Nanobody design against a DUF5678 domain-containing protein

The target was a DUF5678 domain-containing protein from the Parcubacteria group.

Target sequence: MSEKFIGKNIKLSLEFDRYLSKHPDTFKKIPKGACVVITVKGDDAFNRQSKILVDKTRTKTRKCIEARKEGSRWILQPSAV

Starting nanobody, numbered sequentially along the chain: QVQLQESGGGLVQAGGSLRLSCAAAGRTDSIQLMGWFRQAPGKEREFVGTMLLPDGEPYYADSVKGRFIISRDNAKNTVYLQMNSLKPEDTAVYYCAAQNNEVRTKPSTFYWGQGTQVTVSS

Modelled complex:
């Protein structure tokens, strides 16, 4: 994984955490214990590496949900596969 | 869900060394990054370095490359920051941080320790 990817992953993850704290209805939509994959509209290279990182650390029994940043908003959607 | 405990901070003279430890407890299986941030008085919190836990690969901010070394002990869920050739500008509160990809009772993918003070005197 590149330094650029790691830096962007940290930044986006902190942004998502702030968003969840301000939007309890969005937090409630995340299944308890779900793994979260951070992605961003328009950066396919980042999105591929983000999914690889989660695959390396997730357990077989956990469902994953994609948290996709689109502009200033976050969209929750089922993880592809 | 993840609790982080830092130790090892203190007062040291310029040119000296310190070793920080951060032990993780709780639901540690889904931690994908563990590392360090620091905050000096009047400044924003800044990234110091992190380890990608699945691979054990470290990543550092430019200001600390070659002086700071991140290592781990997987059996103890502990990450270390060896700080060498310390300078007065390294003076800060150092925070352990972990990124957990599991969301449960807290609306957070990141977890933080309470911080440990490092003071480097000239």
């Amino acid at each position: 994984m590149s330094e650029k990817f790691i830096g962007k992953n940290i930044k986006l993850s902190l942004e998502f955490d702030r968003y969840l704290s301000k939007h309890p209805d969005t937090f409630k939509k995340i299944p308890k214990g779900a793994c979260v994959v951070i992605t961003v509209k328009g950066d396919d290279a980042f999105n591929r590496q983000s999914k690889i990182l989660v695959d390396k650390t997730r357990t077989k029994t956990r469902k994953c949900i994609e948290a996709r940043k689109e502009g200033s908003r976050w969209i929750l959607q089922p993880s592809a596969v | 869900q993840v609790q982080l405990q830092e130790s090892g901070g203190g007062l040291v003279q310029a040119g000296g060394s310190l070793r920080l430890s951060c032990a993780a407890a709780g639901r540690t299986d889904s931690i994908q990054l563990m590392g360090w941030f620091r905050q000096a008085p009047g400044k924003e919190r800044e990234f110091v370095g992190t380890m990608l836990l699945p691979d054990g690969e470290p990543y550092y901010a430019d200001s600390v490359k070659g002086r700071f070394i991140i290592s781990r002990d997987n059996a103890k869920n502990t990450v270390y920051l060896q700080m060498n050739s310390l300078k007065p500008e390294d003076t800060a509160v150092y925070y352990c941080a972990a990124q957990n990809n599991e969301v449960r009772t807290k609306p957070s993918t990141f977890y933080w320790g309470q911080g440990t003070q490092v003071t480097v005197s000239s």

All structures and outcomes below are computed predictions, and none was tested in an experiment.

Mutant 1, with the binder swaps R27S, R104S and F110A, was predicted to weaken binding greatly relative to the starting baseline. The serines removed two positive charges near target Arg62, while alanine removed a ring that had rested on target Ile10, Ser13 and Leu14. Losing that hydrophobic cover was a plausible cause, but no reliable pose emerged to check it.

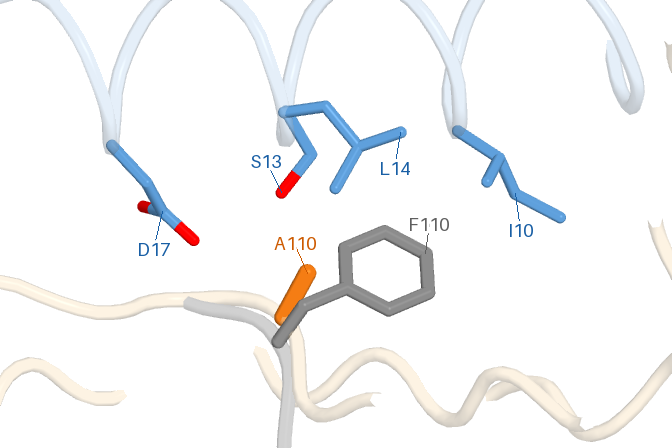
F110A is shown with the old side chain gray, the new one orange, and target Ile10, Ser13, Leu14 and Asp17 blue. Only one of the repeated predictions is pictured each time, with dashes for its possible hydrogen bonds; some don't hold up in repeat predictions, and the text doesn't count them.

Mutant 2 carried S30H, T50Q and E102S and underperformed badly in silico. Binder Ser102 could not keep the glutamate's salt bridge to target Arg62, and His30 found no lasting partner. The pose shifted: Thr50 had grazed target Ile6, but Gln50 hydrogen-bonded to the backbone of target Leu20 and Ser21. Contacts with target Met1, Ile10 and Leu53 were lost, which probably contributed.

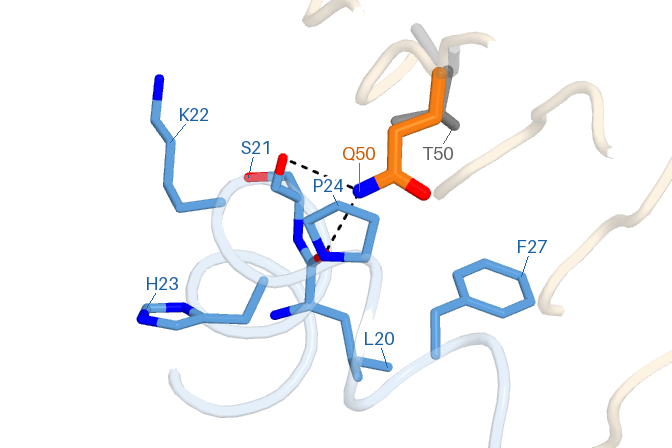
T50Q is shown near target Leu20, Ser21 and Pro24, with the old binder laid onto the new pose.

Q99L and N101F, paired in mutant 3, were predicted to diminish binding. Binder Phe101 kept the backbone hydrogen bond to target Val36 and traded a hydrogen bond to Thr57 for packing against Cys35, Val54, Thr57 and Arg58. Leu99 still touched target Ser13 but lacked the glutamine's hydrogen bonds to it and Asn9. Here the added packing apparently did not repay the lost polar contacts.

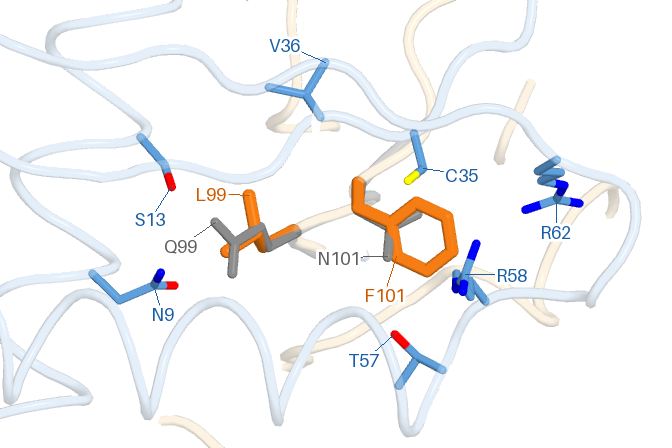
N101F and Q99L are shown with target residues including Asn9, Ser13, Val36 and Thr57.

Mutant 4 combined R104W with P107V and underperformed in silico. Binder Trp104 lay against target Arg62, relieving a meeting of like charges. However, Pro107 had sat against target Leu20 and Phe27, and valine exchanged Phe27 for Ser21. That change, or the lost salt bridge from binder Asp55 to target Lys56, may have outweighed the relief.

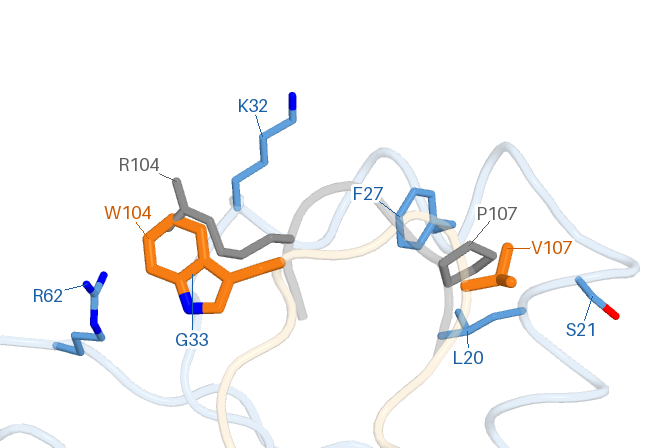
P107V and R104W are shown with target Leu20, Ser21, Phe27, Lys32, Gly33 and Arg62.

With L33Y, P107I and F110N, mutant 5 was predicted to weaken binding. Binder Tyr33 added a hydrogen bond to target Asn9 and reached Ile6 and Leu53, while Ile107 retained target Leu20 and Phe27. Asn110 hydrogen-bonded to target Ser13 and Asp17 but no longer covered Ile10. A small amide may have been a poor substitute for a ring on this partly hydrophobic helix face.

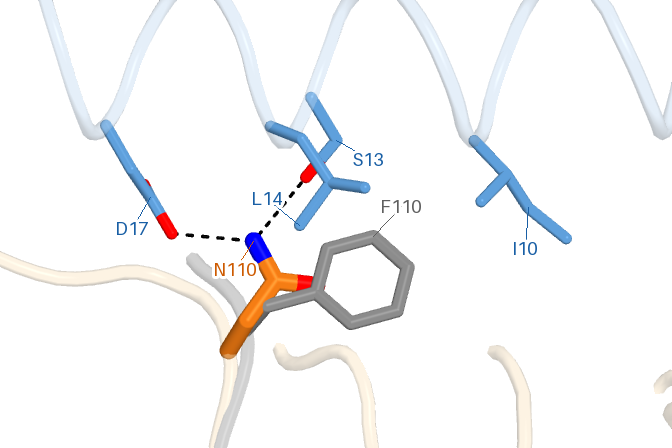
F110N is shown beside target Ile10, Ser13, Leu14 and Asp17.

Mutant 6 introduced Q99L, K106G and P107R and was predicted to diminish binding sharply. The swaps removed binder Gln99's hydrogen-bonding group and put a long, charged side chain where Pro107 had met target Leu20 and Phe27. Gaining a glycine while losing a proline might also have loosened CDR3, though the pose was too uncertain to interpret.

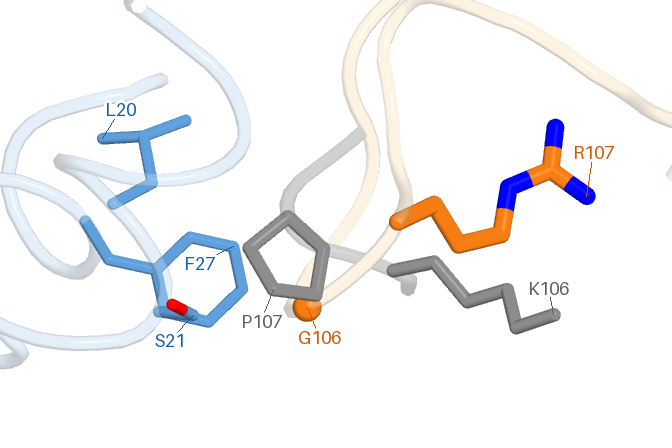
P107R and K106G are shown with target Leu20, Ser21 and Phe27.

N101H, S108P and T109Q made up mutant 7, which underperformed by a wide margin in silico. Binder Ser108 and Thr109 had both offered hydroxyls to target Asp17. Pro108 merely touched that carboxylate, and Gln109 bonded to it only through the backbone while reaching target Val36. His101 also lost the hydrogen bond to target Thr57, so polar contacts seemed to have been surrendered for little return.

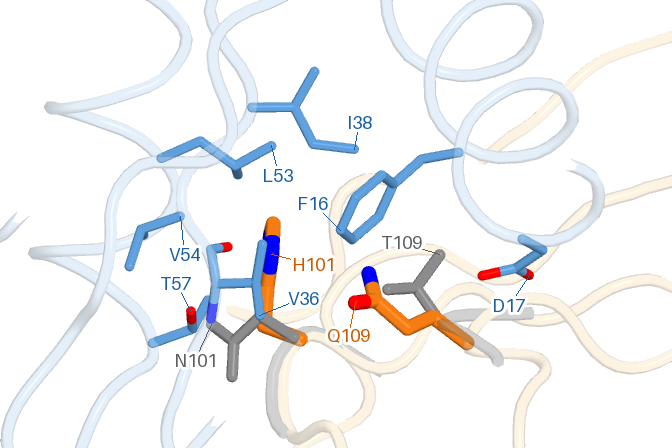
N101H and T109Q are shown with target residues including Phe16, Asp17, Val36 and Thr57.

Mutant 8, carrying E102M and R104Y, roughly matched the baseline in silico and was not kept. Binder Met102 replaced the salt bridge to target Arg62 with simple packing. Tyr104 removed the positive charge near that arginine and touched target Gly33 but no longer Lys32. Losing an attraction and a repulsion together may have evened out.

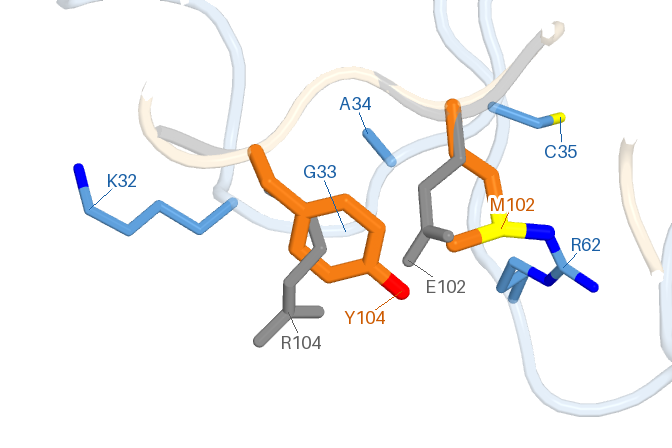
E102M and R104Y are shown with target Lys32 through Cys35 and Arg62.

Mutant 9 combined E102I, T105R and T109L and was predicted to strengthen binding. Binder Leu109 gave up the hydroxyl bond to target Asp17 but kept the backbone one, and settled against Phe16, Val36 and Ile38. Ile102 lost the salt bridge yet stayed against target Gly33 and Arg62 and added Cys35. Arg105 brought a like charge near target Lys32, so hydrophobic packing seemed the likelier source of the gain, although no swap was isolated. All three entered the baseline.

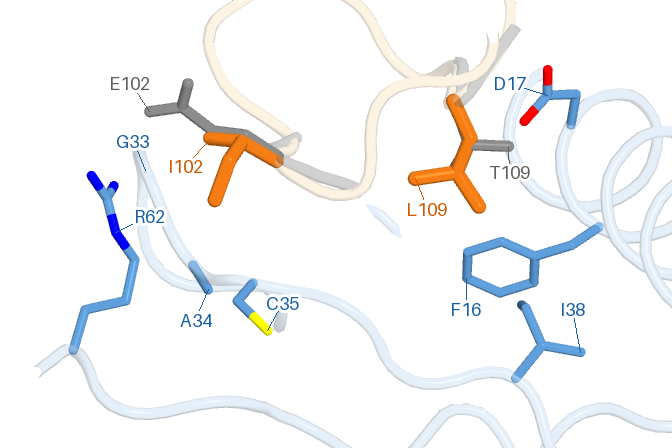
T109L and E102I are shown with target residues including Phe16, Asp17, Cys35, Ile38 and Arg62.

P54T, Q99G and R104L, in mutant 10, were predicted to weaken binding severely. Binder Gly99 lost the glutamine's hold on the target helix, Thr54 kept target Thr57 but not Lys56, and Leu104 only grazed target Lys32. Binder Val103 and Leu109 also came away from target Val36 and Ile38, respectively, suggesting a less well seated CDR3.

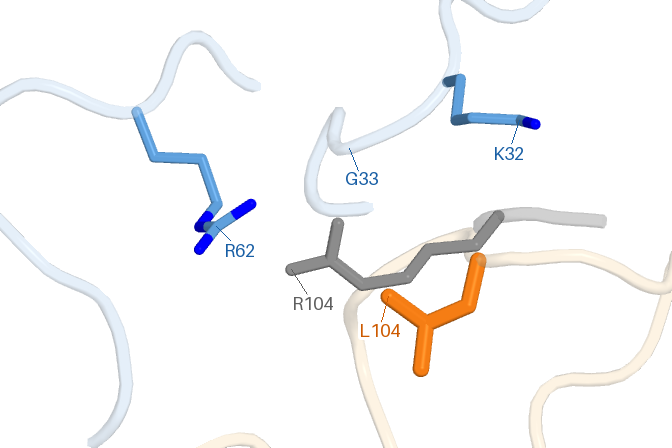
R104L is shown beside target Lys32, Gly33 and Arg62.

Mutant 11 paired L33R with T50I and underperformed in silico. Binder Arg33 stayed on target Ile10 and added a hydrogen bond to Asn9, while Ile50 met target Ile10 more fully than threonine had. These local gains did not explain the result. The cost may have come further along CDR2, where Pro54 left target Lys56 and Thr57 and Asp55 lost its salt bridge.

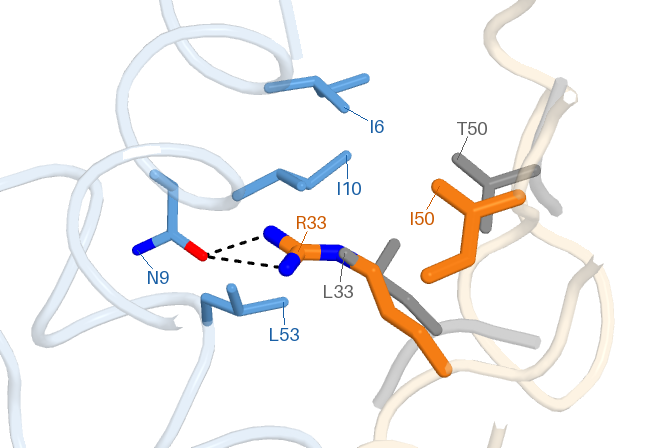
L33R and T50I are shown with target Ile6, Asn9, Ile10 and Leu53.

With E57K and N101F, mutant 12 was predicted to boost binding. Binder Phe101 gave up the hydrogen bond to target Thr57, preserved the backbone pairing with Val36, and lay against Asn9, Leu53 and Val54. Binder Lys57 only brushed target Met1. The ring, seated differently than in mutant 3, offered the readier explanation, but a contribution from the charge reversal could not be excluded. Both swaps joined the baseline.

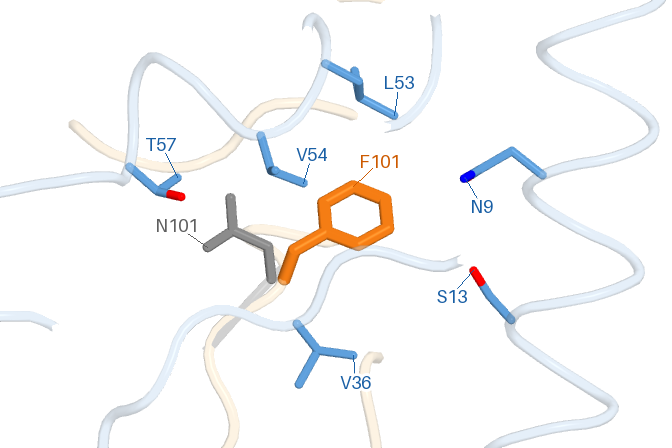
N101F is shown with target Asn9, Ser13, Val36, Leu53, Val54 and Thr57.

Mutant 13 carried S30D, Q99L and P107H and was predicted to diminish binding. Binder Asp30 scarcely reached target Arg62, and His107 kept the proline's partners while adding target Ser21. Leu99 could not hydrogen-bond to target Ser13, Phe101 left target Asn9, and Val103 left target Val36. These scattered losses may have added up.

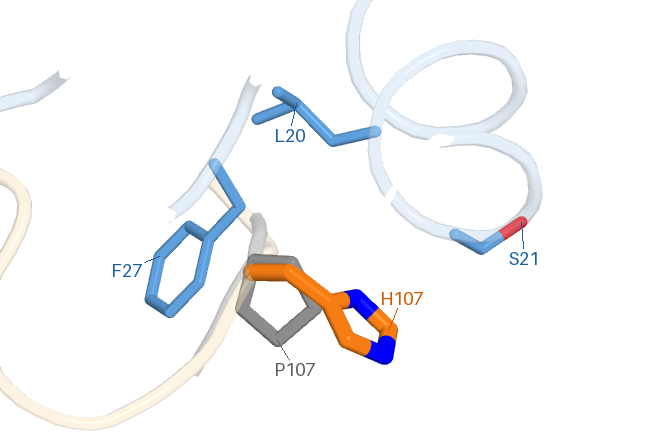
P107H is shown beside target Leu20, Ser21 and Phe27.

I31L, L33F and V103I, in mutant 14, left predicted binding about the same, and the baseline stood. Binder Ile103 reproduced valine's packing with target Phe27, Ile30 and Val36 and its backbone bonds to Gly33 and Ala34. Leu31 remained peripheral. Phe33 made fuller contact with target Ile6 and Leu53, perhaps offset by losses such as that between binder Phe37 and target Ile10.

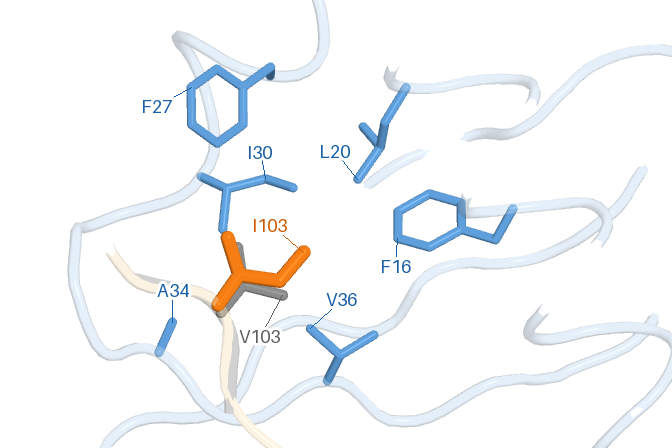
V103I is shown with target Phe16, Leu20, Phe27, Ile30, Ala34 and Val36.

Mutant 15, with K106G and S108G, underperformed in silico. Binder position 106 only skimmed target Phe27 before and after, whereas Gly108 lost the serine's hydrogen bond to target Asp17. That loss, or the extra flexibility of two glycines in the loop, could have accounted for the decline.

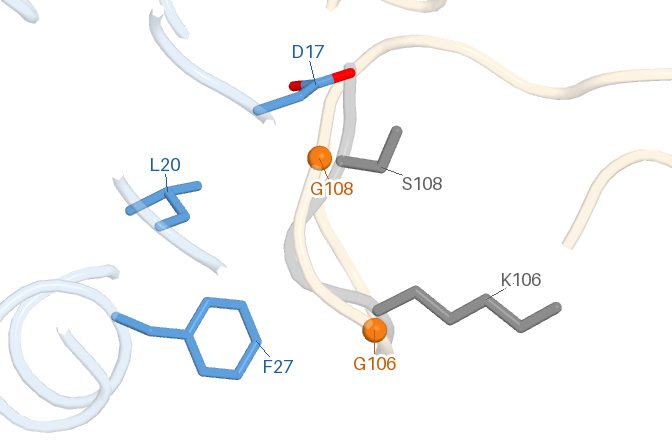
S108G and K106G are shown with target Asp17, Leu20 and Phe27.

Mutant 16 introduced R105F, S108D and F110L and was predicted to weaken binding greatly. Binder Phe105 stayed against target Lys32 without the like charge. Asp108 had a backbone hydrogen bond to target Asp17 but placed one acid near another, a likely repulsion. Leu110 touched target Ile10 and Leu14 but lacked the ring's packing against Ser13 and Asp17.

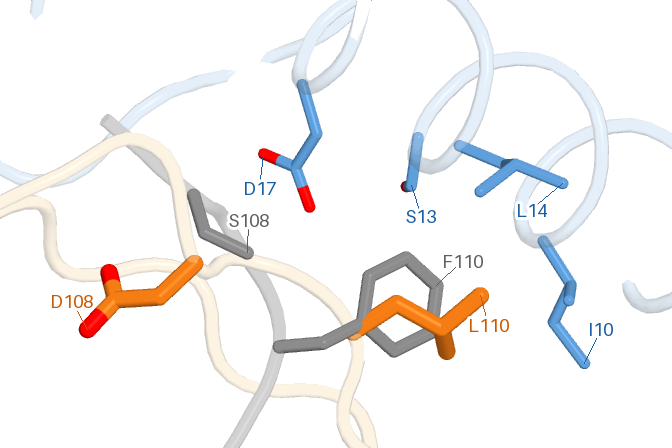
F110L and S108D are shown with target Ile10, Ser13, Leu14 and Asp17.

Q99L and V103I, together in mutant 17, performed about level with the baseline in silico and were not kept. Binder Ile103 again made the same contacts as valine. Leu99 lost the hydrogen bond to target Ser13, which suggested that this bond was dispensable here and that Q99L need not have caused the earlier declines.

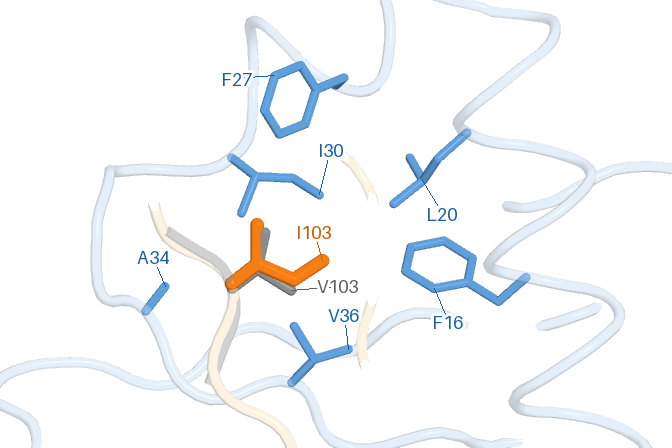
V103I is shown among target Phe16, Leu20, Phe27, Ile30, Ala34 and Val36.

The best design was mutant 12, which carried E57K, N101F, E102I, T105R and T109L. It far outperformed the starting nanobody in silico, and its interface was predicted with confidence.

Final sequence: QVQLQESGGGLVQAGGSLRLSCAAAGRTDSIQLMGWFRQAPGKEREFVGTMLLPDGKPYYADSVKGRFIISRDNAKNTVYLQMNSLKPEDTAVYYCAAQNFIVRRKPSLFYWGQGTQVTVSS

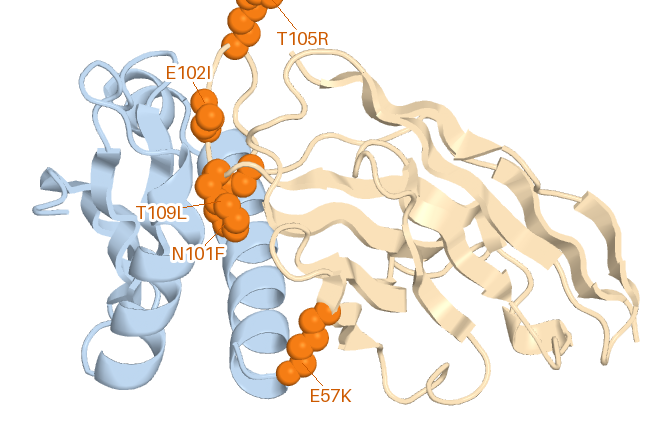
The final complex is shown with the target pale blue, the binder pale orange, and side chains that differ from the start as orange spheres.

Overall, the predictions favored a CDR3 that paired its backbone with target Gly33, Ala34 and Val36 and surrounded those bonds with hydrophobic side chains. On the binder, that meant phenylalanine at 101 against target Leu53 and Val54, isoleucine at 102, valine or isoleucine at 103 against target Phe27 and Ile30, and leucine at 109 against target Phe16, Val36 and Ile38. Context mattered, since Phe101 accompanied both a loss and a gain. Outside CDR3, the binder's aromatic Phe37, Phe47, Tyr59 and Trp112 covered the target helix bearing Ile6, Ile10 and Leu14, and binder Lys65 formed a salt bridge with target Glu3.

The predictions also favored keeping binder Pro107 against target Leu20 and Phe27, the small hydroxyl of Ser108 beside target Asp17, and the ring of Phe110 over target Ser13 and Leu14. Every mutant that replaced one of these underperformed in silico, although always alongside other swaps. With the same caveat, the models argued against adding glycines to CDR3, placing an acid next to target Asp17, or enlarging binder Thr50.